User: The target is a bacterial antibiotic biosynthesis monooxygenase, and the binder is a 63-residue minibinder. Where do they meet?

Target: MSKTALYVRLEAKPEKAKEVEEFLKNALPLVLAESETITWYALKFTDTAFGIFDSFSSEDGRNSHLKGKVADALFAVADDLLAEQPVIIPVDLLASKIGAESEVAGAQSVNTKKYGLRFIDGL

Starting binder: SYEEKFLKKLLEMAKETNDPEMLKSIRFMAKLVKRIVKKKGKGVEIEIALAEETLKIVEKKLN

Predicted complex (target, then binder):
């Protein structure tokens, strides 16, 4: 069974970088409501470079996500927050490992918290 | 517009959920998009109305 994924590159306007970061953090509950999205990672590469990596069990699930609430949110804020339009790259997921479920302490243990990290297979 | 499309979905979610974390997310997003559309000036009356109705529902449920 092949899995599909998206890689999304987000380049923030320098003066909006904190707002992009907060947007990504606040998007998590919307993502948790998407049953076809299996994993979702909000990424920070630099002060202004962000990204999203997410995976789906099927191409149909990926297509539904691209028409979903999180994608609509992204395009609604893009002109205000981003220096360029989002770059959305469909990918085939060649290999993956999801470790046993754990909570980060303080996070100290590697167990998940209430937003379904307990539902991530081994992450 | 993307703003109107997204705000309609937020309004629907705000009516359907009582989950406090979802409501906080909806509140954040509605406030953010409302600010963005206000900067555009005229022609955004529908978007403003959607955002304000969404926020009314969310604030009532969070209180």
């Amino acid at each position: 069974m092949s899995k599909t994924a998206l890689y999304v590159r987000l380049e923030a306007k320098p003066e909006k970088a904190k707002e992009v970061e907060e947007f990504l953090k606040n998007a998590l509950p919307l993502v948790l409501a998407e049953s076809e999205t299996i994993t979702w990672y909000a990424l920070k590469f630099t002060d202004t470079a962000f990204g999203i990596f997410d995976s789906f069990s099927s191409e149909d699930g990926r297509n539904s996500h691209l028409k979903g609430k999180v994608a609509d949110a992204l395009f609604a804020v893009a002109d205000d927050l981003l220096a360029e339009q989002p770059v959305i790259i469909p990918v085939d997921l060649l290999a993956s490992k999801i470790g046993a479920e754990s909570e980060v302490a303080g996070a100290q243990s590697v167990n998940t918290k209430k937003y379904g990290l307990r539902f991530i297979d081994g992450l | 517009s993307y703003e109107e499309k997204f705000l309609k979905k937020l309004l629907e979610m705000a009516k359907e959920t009582n989950d406090p974390e979802m409501l906080k997310s909806i509140r954040f997003m509605a406030k953010l998009v409302k600010r963005i559309v206000k900067k555009k000036g005229k022609g955004v009356e529908i978007e403003i109305a959607l955002a304000e109705e969404t926020l009314k529902i969310v604030e009532k449920k969070l209180n």

Reply: The binder's first two helices lie against a mostly helical site, where the target's hydrophobic F23, L30, A76 and V77 sit alongside its charged E19, D72 and D80. All structures and outcomes here are computed predictions, with no binding measured. Each candidate is compared with its parent, the best design so far.

User: Is F28T deleterious to binding?

Reply: Yes, severely so, in the prediction. On binder helix 2, F28 rests against target E22, F23 and N26. With threonine, the binder cannot be placed reliably, perhaps because a small polar side chain cannot cover the surface the ring does.

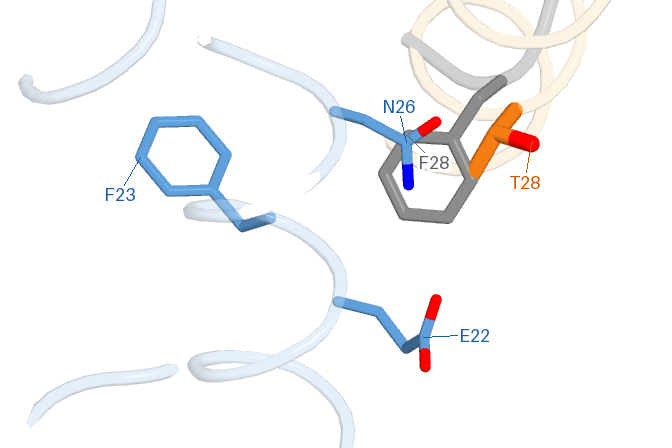
F28T beside target E22, F23 and N26, with the old side chain gray, the new one orange and target residues blue. Each close-up shows one of several predicted models, with close polar atoms joined by dashes; the discussion ignores those that don't recur across predictions.

User: E3A: keep or toss?

Reply: Keep; predicted binding improves, and this becomes the parent. In helix 1, the glutamate lies against target A76, which alanine only grazes. Binder S25 shifts its hydrogen bond on target N26, and binder L32 leaves target E19. Removing a charge beside a nonpolar patch may be what helps.

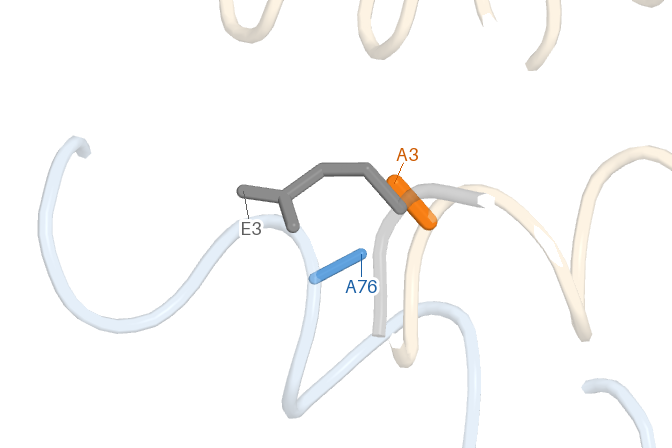
E3A beside target A76.

User: Is R35M+I36M an improvement or a regression?

Reply: A large regression in predicted binding. In helix 2, R35 forms salt bridges with target E19 and D80, whereas M35 finds no lasting partner. M36 keeps isoleucine's contacts with target V77 and D80 and adds L81. The lost bridges are a plausible cause, but either swap could contribute.

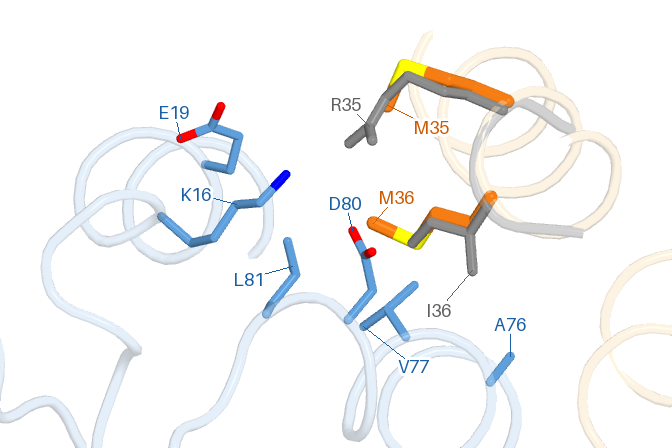
R35M+I36M among target K16, E19, V77, D80 and L81.

User: True or false: R35F would cost some binding.

Reply: True, modelled binding weakens. The ring makes no stable contact in place of the bridges to target E19 and D80. Arginine's charge seems worth having here, even with the target's positive K16 nearby.

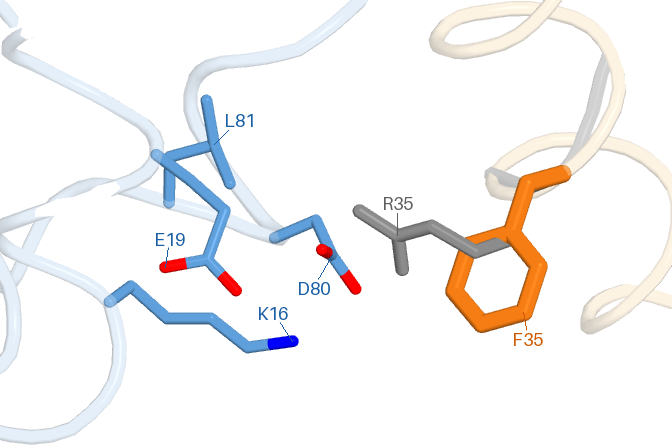
R35F with target K16, E19, D80 and L81.

User: Does I26M harm binding?

Reply: No, it is predicted to be neutral, so the parent stays. Either side chain at this helix 2 position only brushes target L30, which probably leaves little to gain or lose.

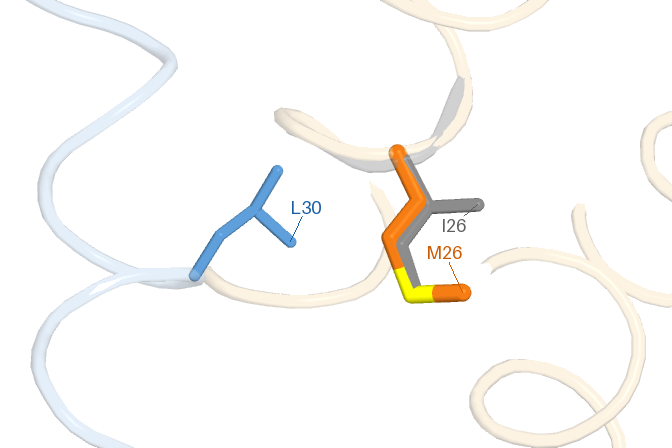
I26M near target L30.

User: Keep or toss K24R+F28M?

Reply: Toss; computed binding is far worse. At position 24 in helix 2, lysine and arginine alike hardly reach target N26. M28 still meets target E22 and N26 but loses F23. Together with F28T, this suggests the ring matters, though F28M is not tested alone.

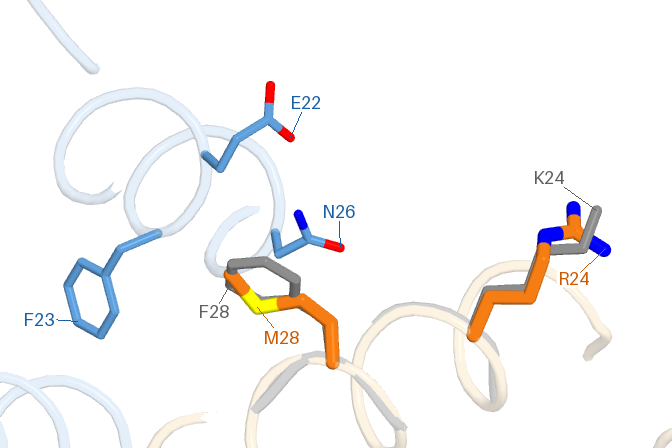
K24R+F28M with target E22, F23 and N26.

User: Is K34M a step up or down from the parent?

Reply: Neither; predicted binding is on par, and the swap is not carried forward. Although it sits on helix 2, neither lysine nor methionine engages the target consistently.

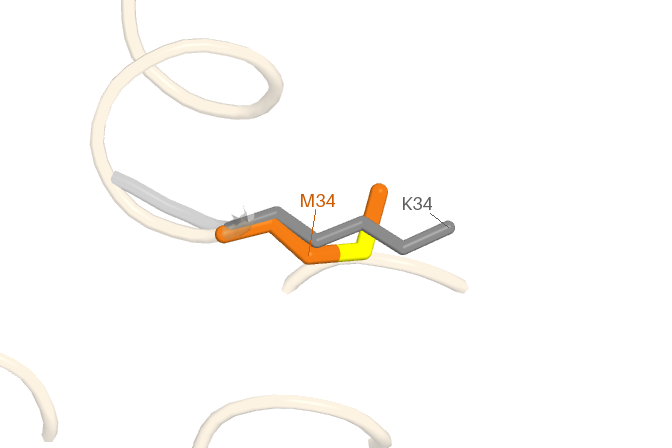
K34M, with no target residue close enough to draw.

User: True or false: L32V would weaken binding.

Reply: True, binding is expected to drop. In the parent, L32 on helix 2 nestles against target F23 and V77, while valine merely skims V77. The shorter side chain apparently cannot span this hydrophobic patch.

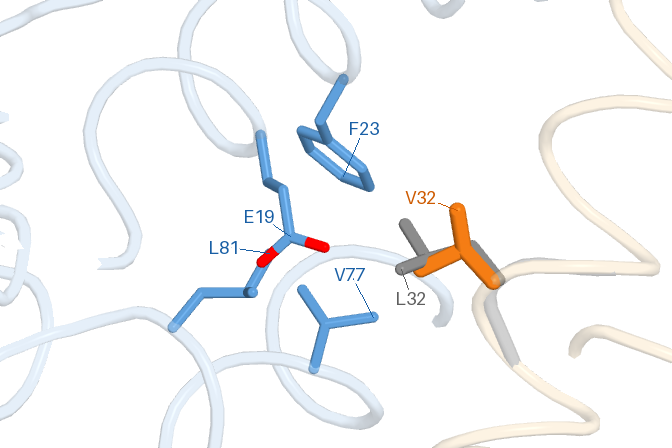
L32V among target E19, F23, V77 and L81.

User: Is M13R+L32H deleterious?

Reply: Yes, strongly, by prediction. In the parent, M13 on helix 1 touches target L30 and K69, and binder L32 meets target F23 and V77. The candidate has no dependable bound arrangement, so its contacts cannot be read. Both swaps make hydrophobic positions polar, and either could be responsible.

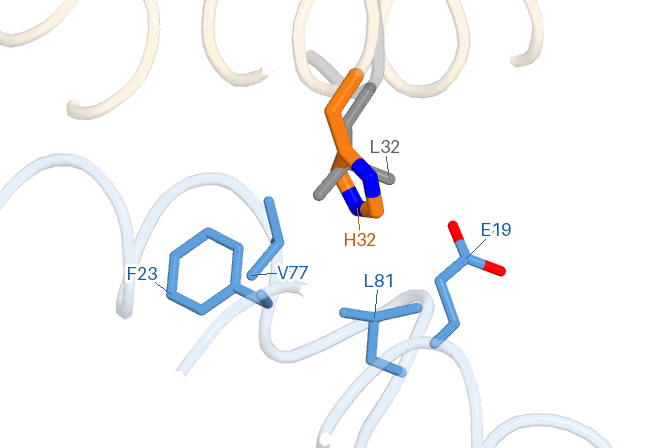
L32H with target E19, F23, V77 and L81.

User: L10A: keep or toss, binding-wise?

Reply: Keep; modelled binding improves, giving a new parent with E3A+L10A. The helix 1 leucine only grazes target L30, and alanine has no lasting contact. Elsewhere, binder K5 gains packing against target D72, while binder S25 takes over from binder F6 against target L30 and returns its hydrogen bond to the target's N26 backbone. Less bulk may let the helices settle differently, but position 10's own contacts do not explain the gain.

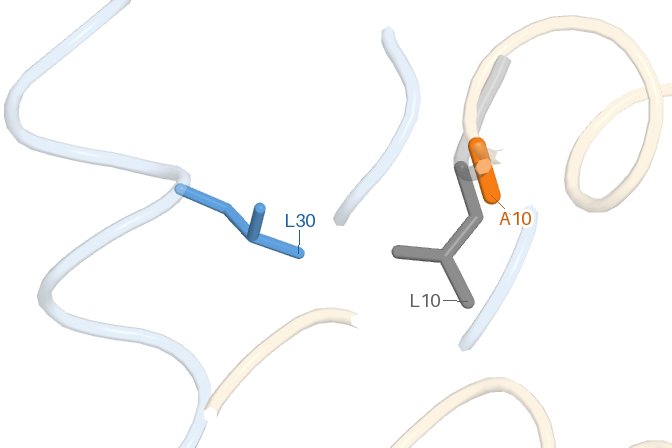
L10A near target L30.

User: Is A3S an improvement or a regression?

Reply: Neither; it is predicted to perform on par, so alanine stays. Serine likewise just brushes target A76, and a salt bridge gained between binder R35 and target D80 brings no clear benefit. Either small, uncharged residue seems to suit position 3.

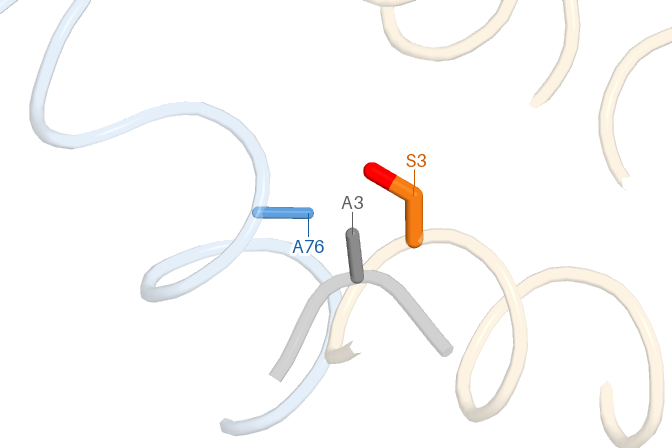
A3S beside target A76.

User: True or false: I36F would cost the binder some affinity.

Reply: True, predicted affinity falls. Phenylalanine retains isoleucine's contacts with target V77 and D80 and reaches L81, while binder L32 and V33 pick up target F23 and A76, respectively. Added contacts do not explain a loss; perhaps the ring fits this spot less comfortably.

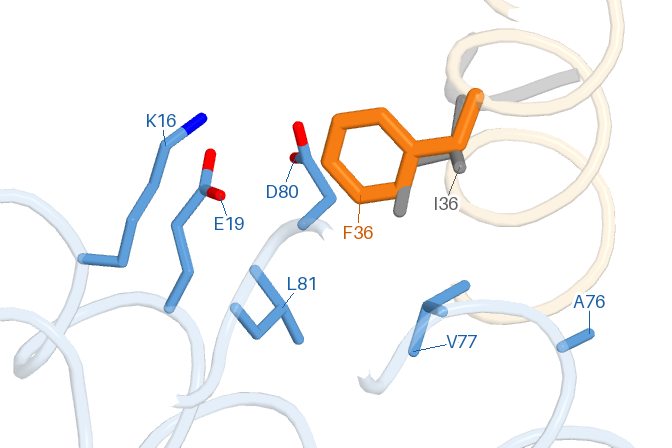
I36F among target A76, V77, D80 and L81.

User: Is F6L+I36H harmful to binding?

Reply: Yes, the computed loss is large. In helix 1, L6 meets target K69, D72 and A73, just as F6 does. H36 stays against target V77 and D80 and adds a hydrogen bond to the A76 backbone. Nearby packing shifts, with binder K5 losing target D72, for example. A polar ring beside target V77 or a smaller side chain at binder position 6 could be costly, but the effects cannot be separated.

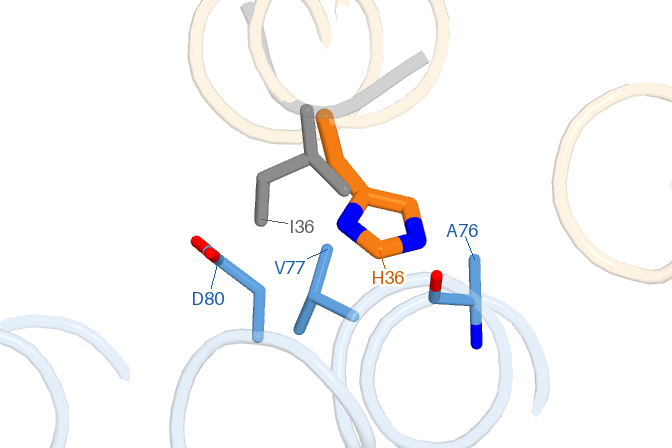
I36H with target A76, V77 and D80.

User: M13R+V33I: keep or toss?

Reply: Keep; predicted binding improves, and both swaps join the parent. R13 keeps methionine's contact with target K69 but gives up L30. In helix 2, V33 scarcely reaches target V77, whereas I33 sits against target A73 and A76. Binder E21 also gains target P29, and binder M29 replaces binder S25 against target L30. Isoleucine may fill space over the small alanines, though neither swap can be credited alone. Since R13 is tolerated here, L32H looks the likelier problem in M13R+L32H.

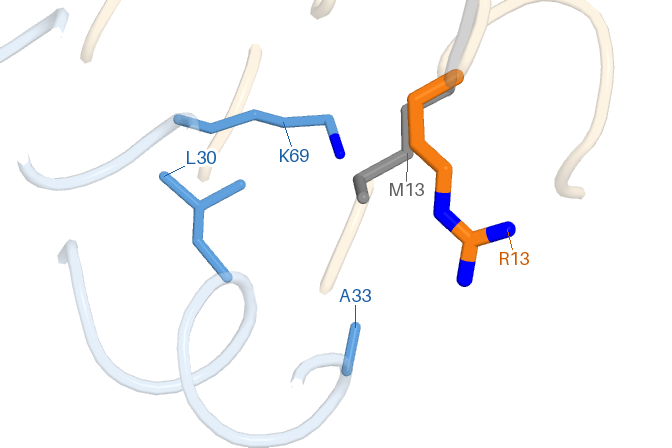
M13R with target L30, A33 and K69.

User: Does R35Y improve on the parent or fall behind it?

Reply: It falls behind in modelled binding. Tyrosine gives up the salt bridges to target E19 and D80 and holds on to nothing in their place. As with methionine and phenylalanine, the missing positive charge is the likely reason.

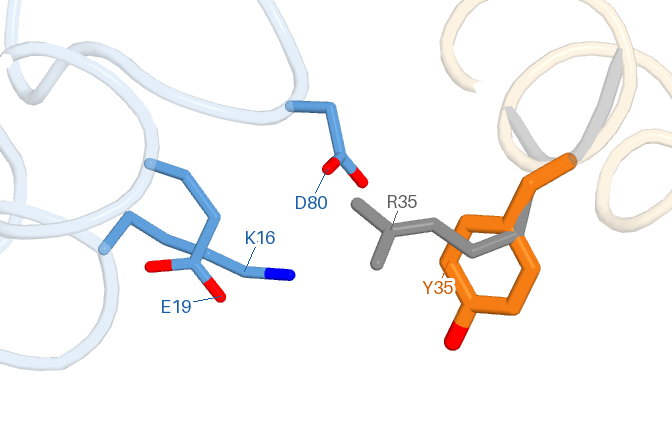
R35Y near target K16, E19 and D80.

User: True or false: M29R would reduce binding.

Reply: True, and the predicted loss is large. M29 on helix 2 is tucked among target F23, N26, A27 and L30. With arginine, no trustworthy placement emerges, presumably because this largely nonpolar patch accommodates a charge poorly.

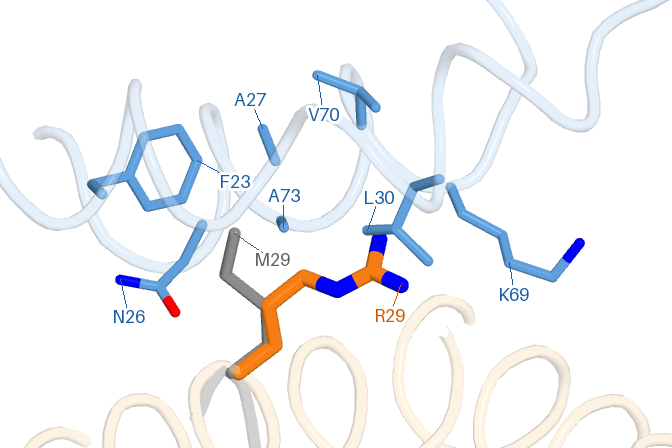
M29R laid onto the parent's pose, with target F23, N26, A27 and L30.

User: Is E21L+I33V deleterious?

Reply: Yes, binding is expected to be much worse. In helix 2, L21 lies against target P29 as the glutamate does. V33 loses target A73 and only skims A76 and V77, while binder M29 loses target L30. This fits a useful role for I33, although E21L may share the blame.

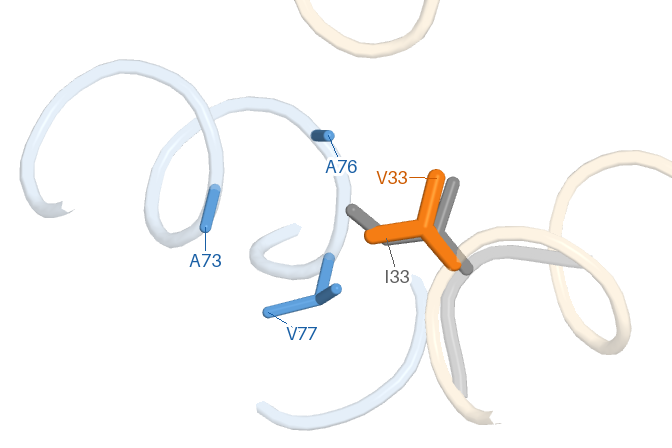
I33V beside target A73, A76 and V77.

User: Keep or toss K5Q?

Reply: Either; predicted binding is about the same, and the parent stays. The helix 1 lysine leans on target D72, while glutamine hydrogen-bonds to it, apparently an even trade.

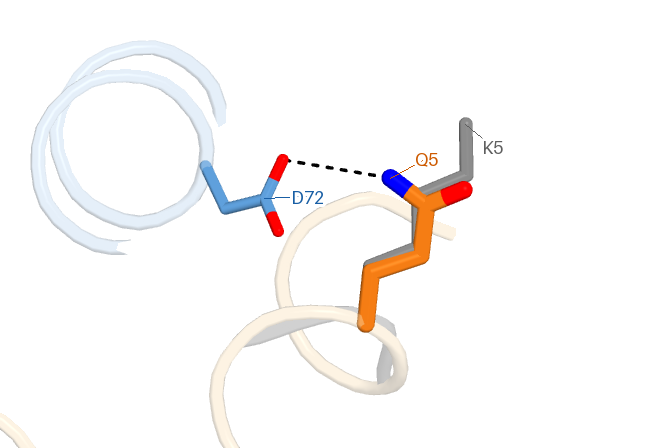
K5Q beside target D72.

User: Which design comes out best, and what does this target want from a binder?

Reply: The best carries E3A+L10A+M13R+V33I. Its predicted binding is far better than the starting binder's, and its interface is modelled with confidence.

Final binder: SYAEKFLKKALERAKETNDPEMLKSIRFMAKLIKRIVKKKGKGVEIEIALAEETLKIVEKKLN

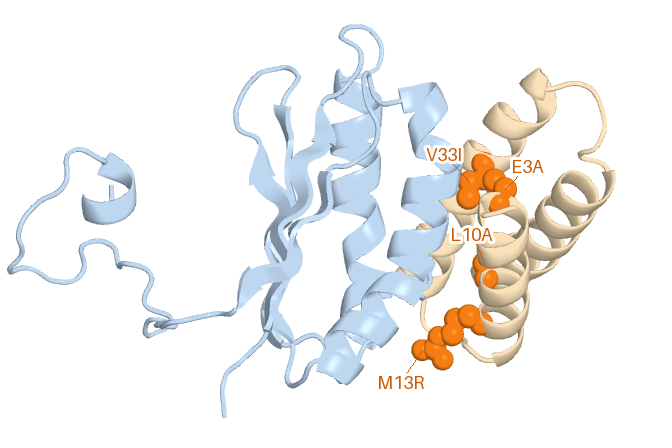
The whole final complex, with the target pale blue, the binder pale orange and side chains that differ from the start as orange spheres.

The predictions favor a hydrophobic face on binder helix 2: an aromatic F28 against target F23, an uncharged M29 reaching target F23 and L30, and the length of L32 at target V77. They also favor isoleucine at binder position 36 and probably at 33, though that position changes only in paired swaps. Binder R35 supplies a positive charge for target E19 and D80. Binder K39 also pairs with target D80, but is never varied.

On helix 1, binder Y2, F6 and K9 cover the target stretch from K67 to A76, though their individual worth is untested. The predictions prefer alanine or serine at binder position 3 and alanine over leucine at 10, and are indifferent to the swaps tried at 5, 26 and 34. They argue against losing the ring at 28, putting a charge at 29, shortening 32, removing the charge at 35 or placing a bulky ring at 36.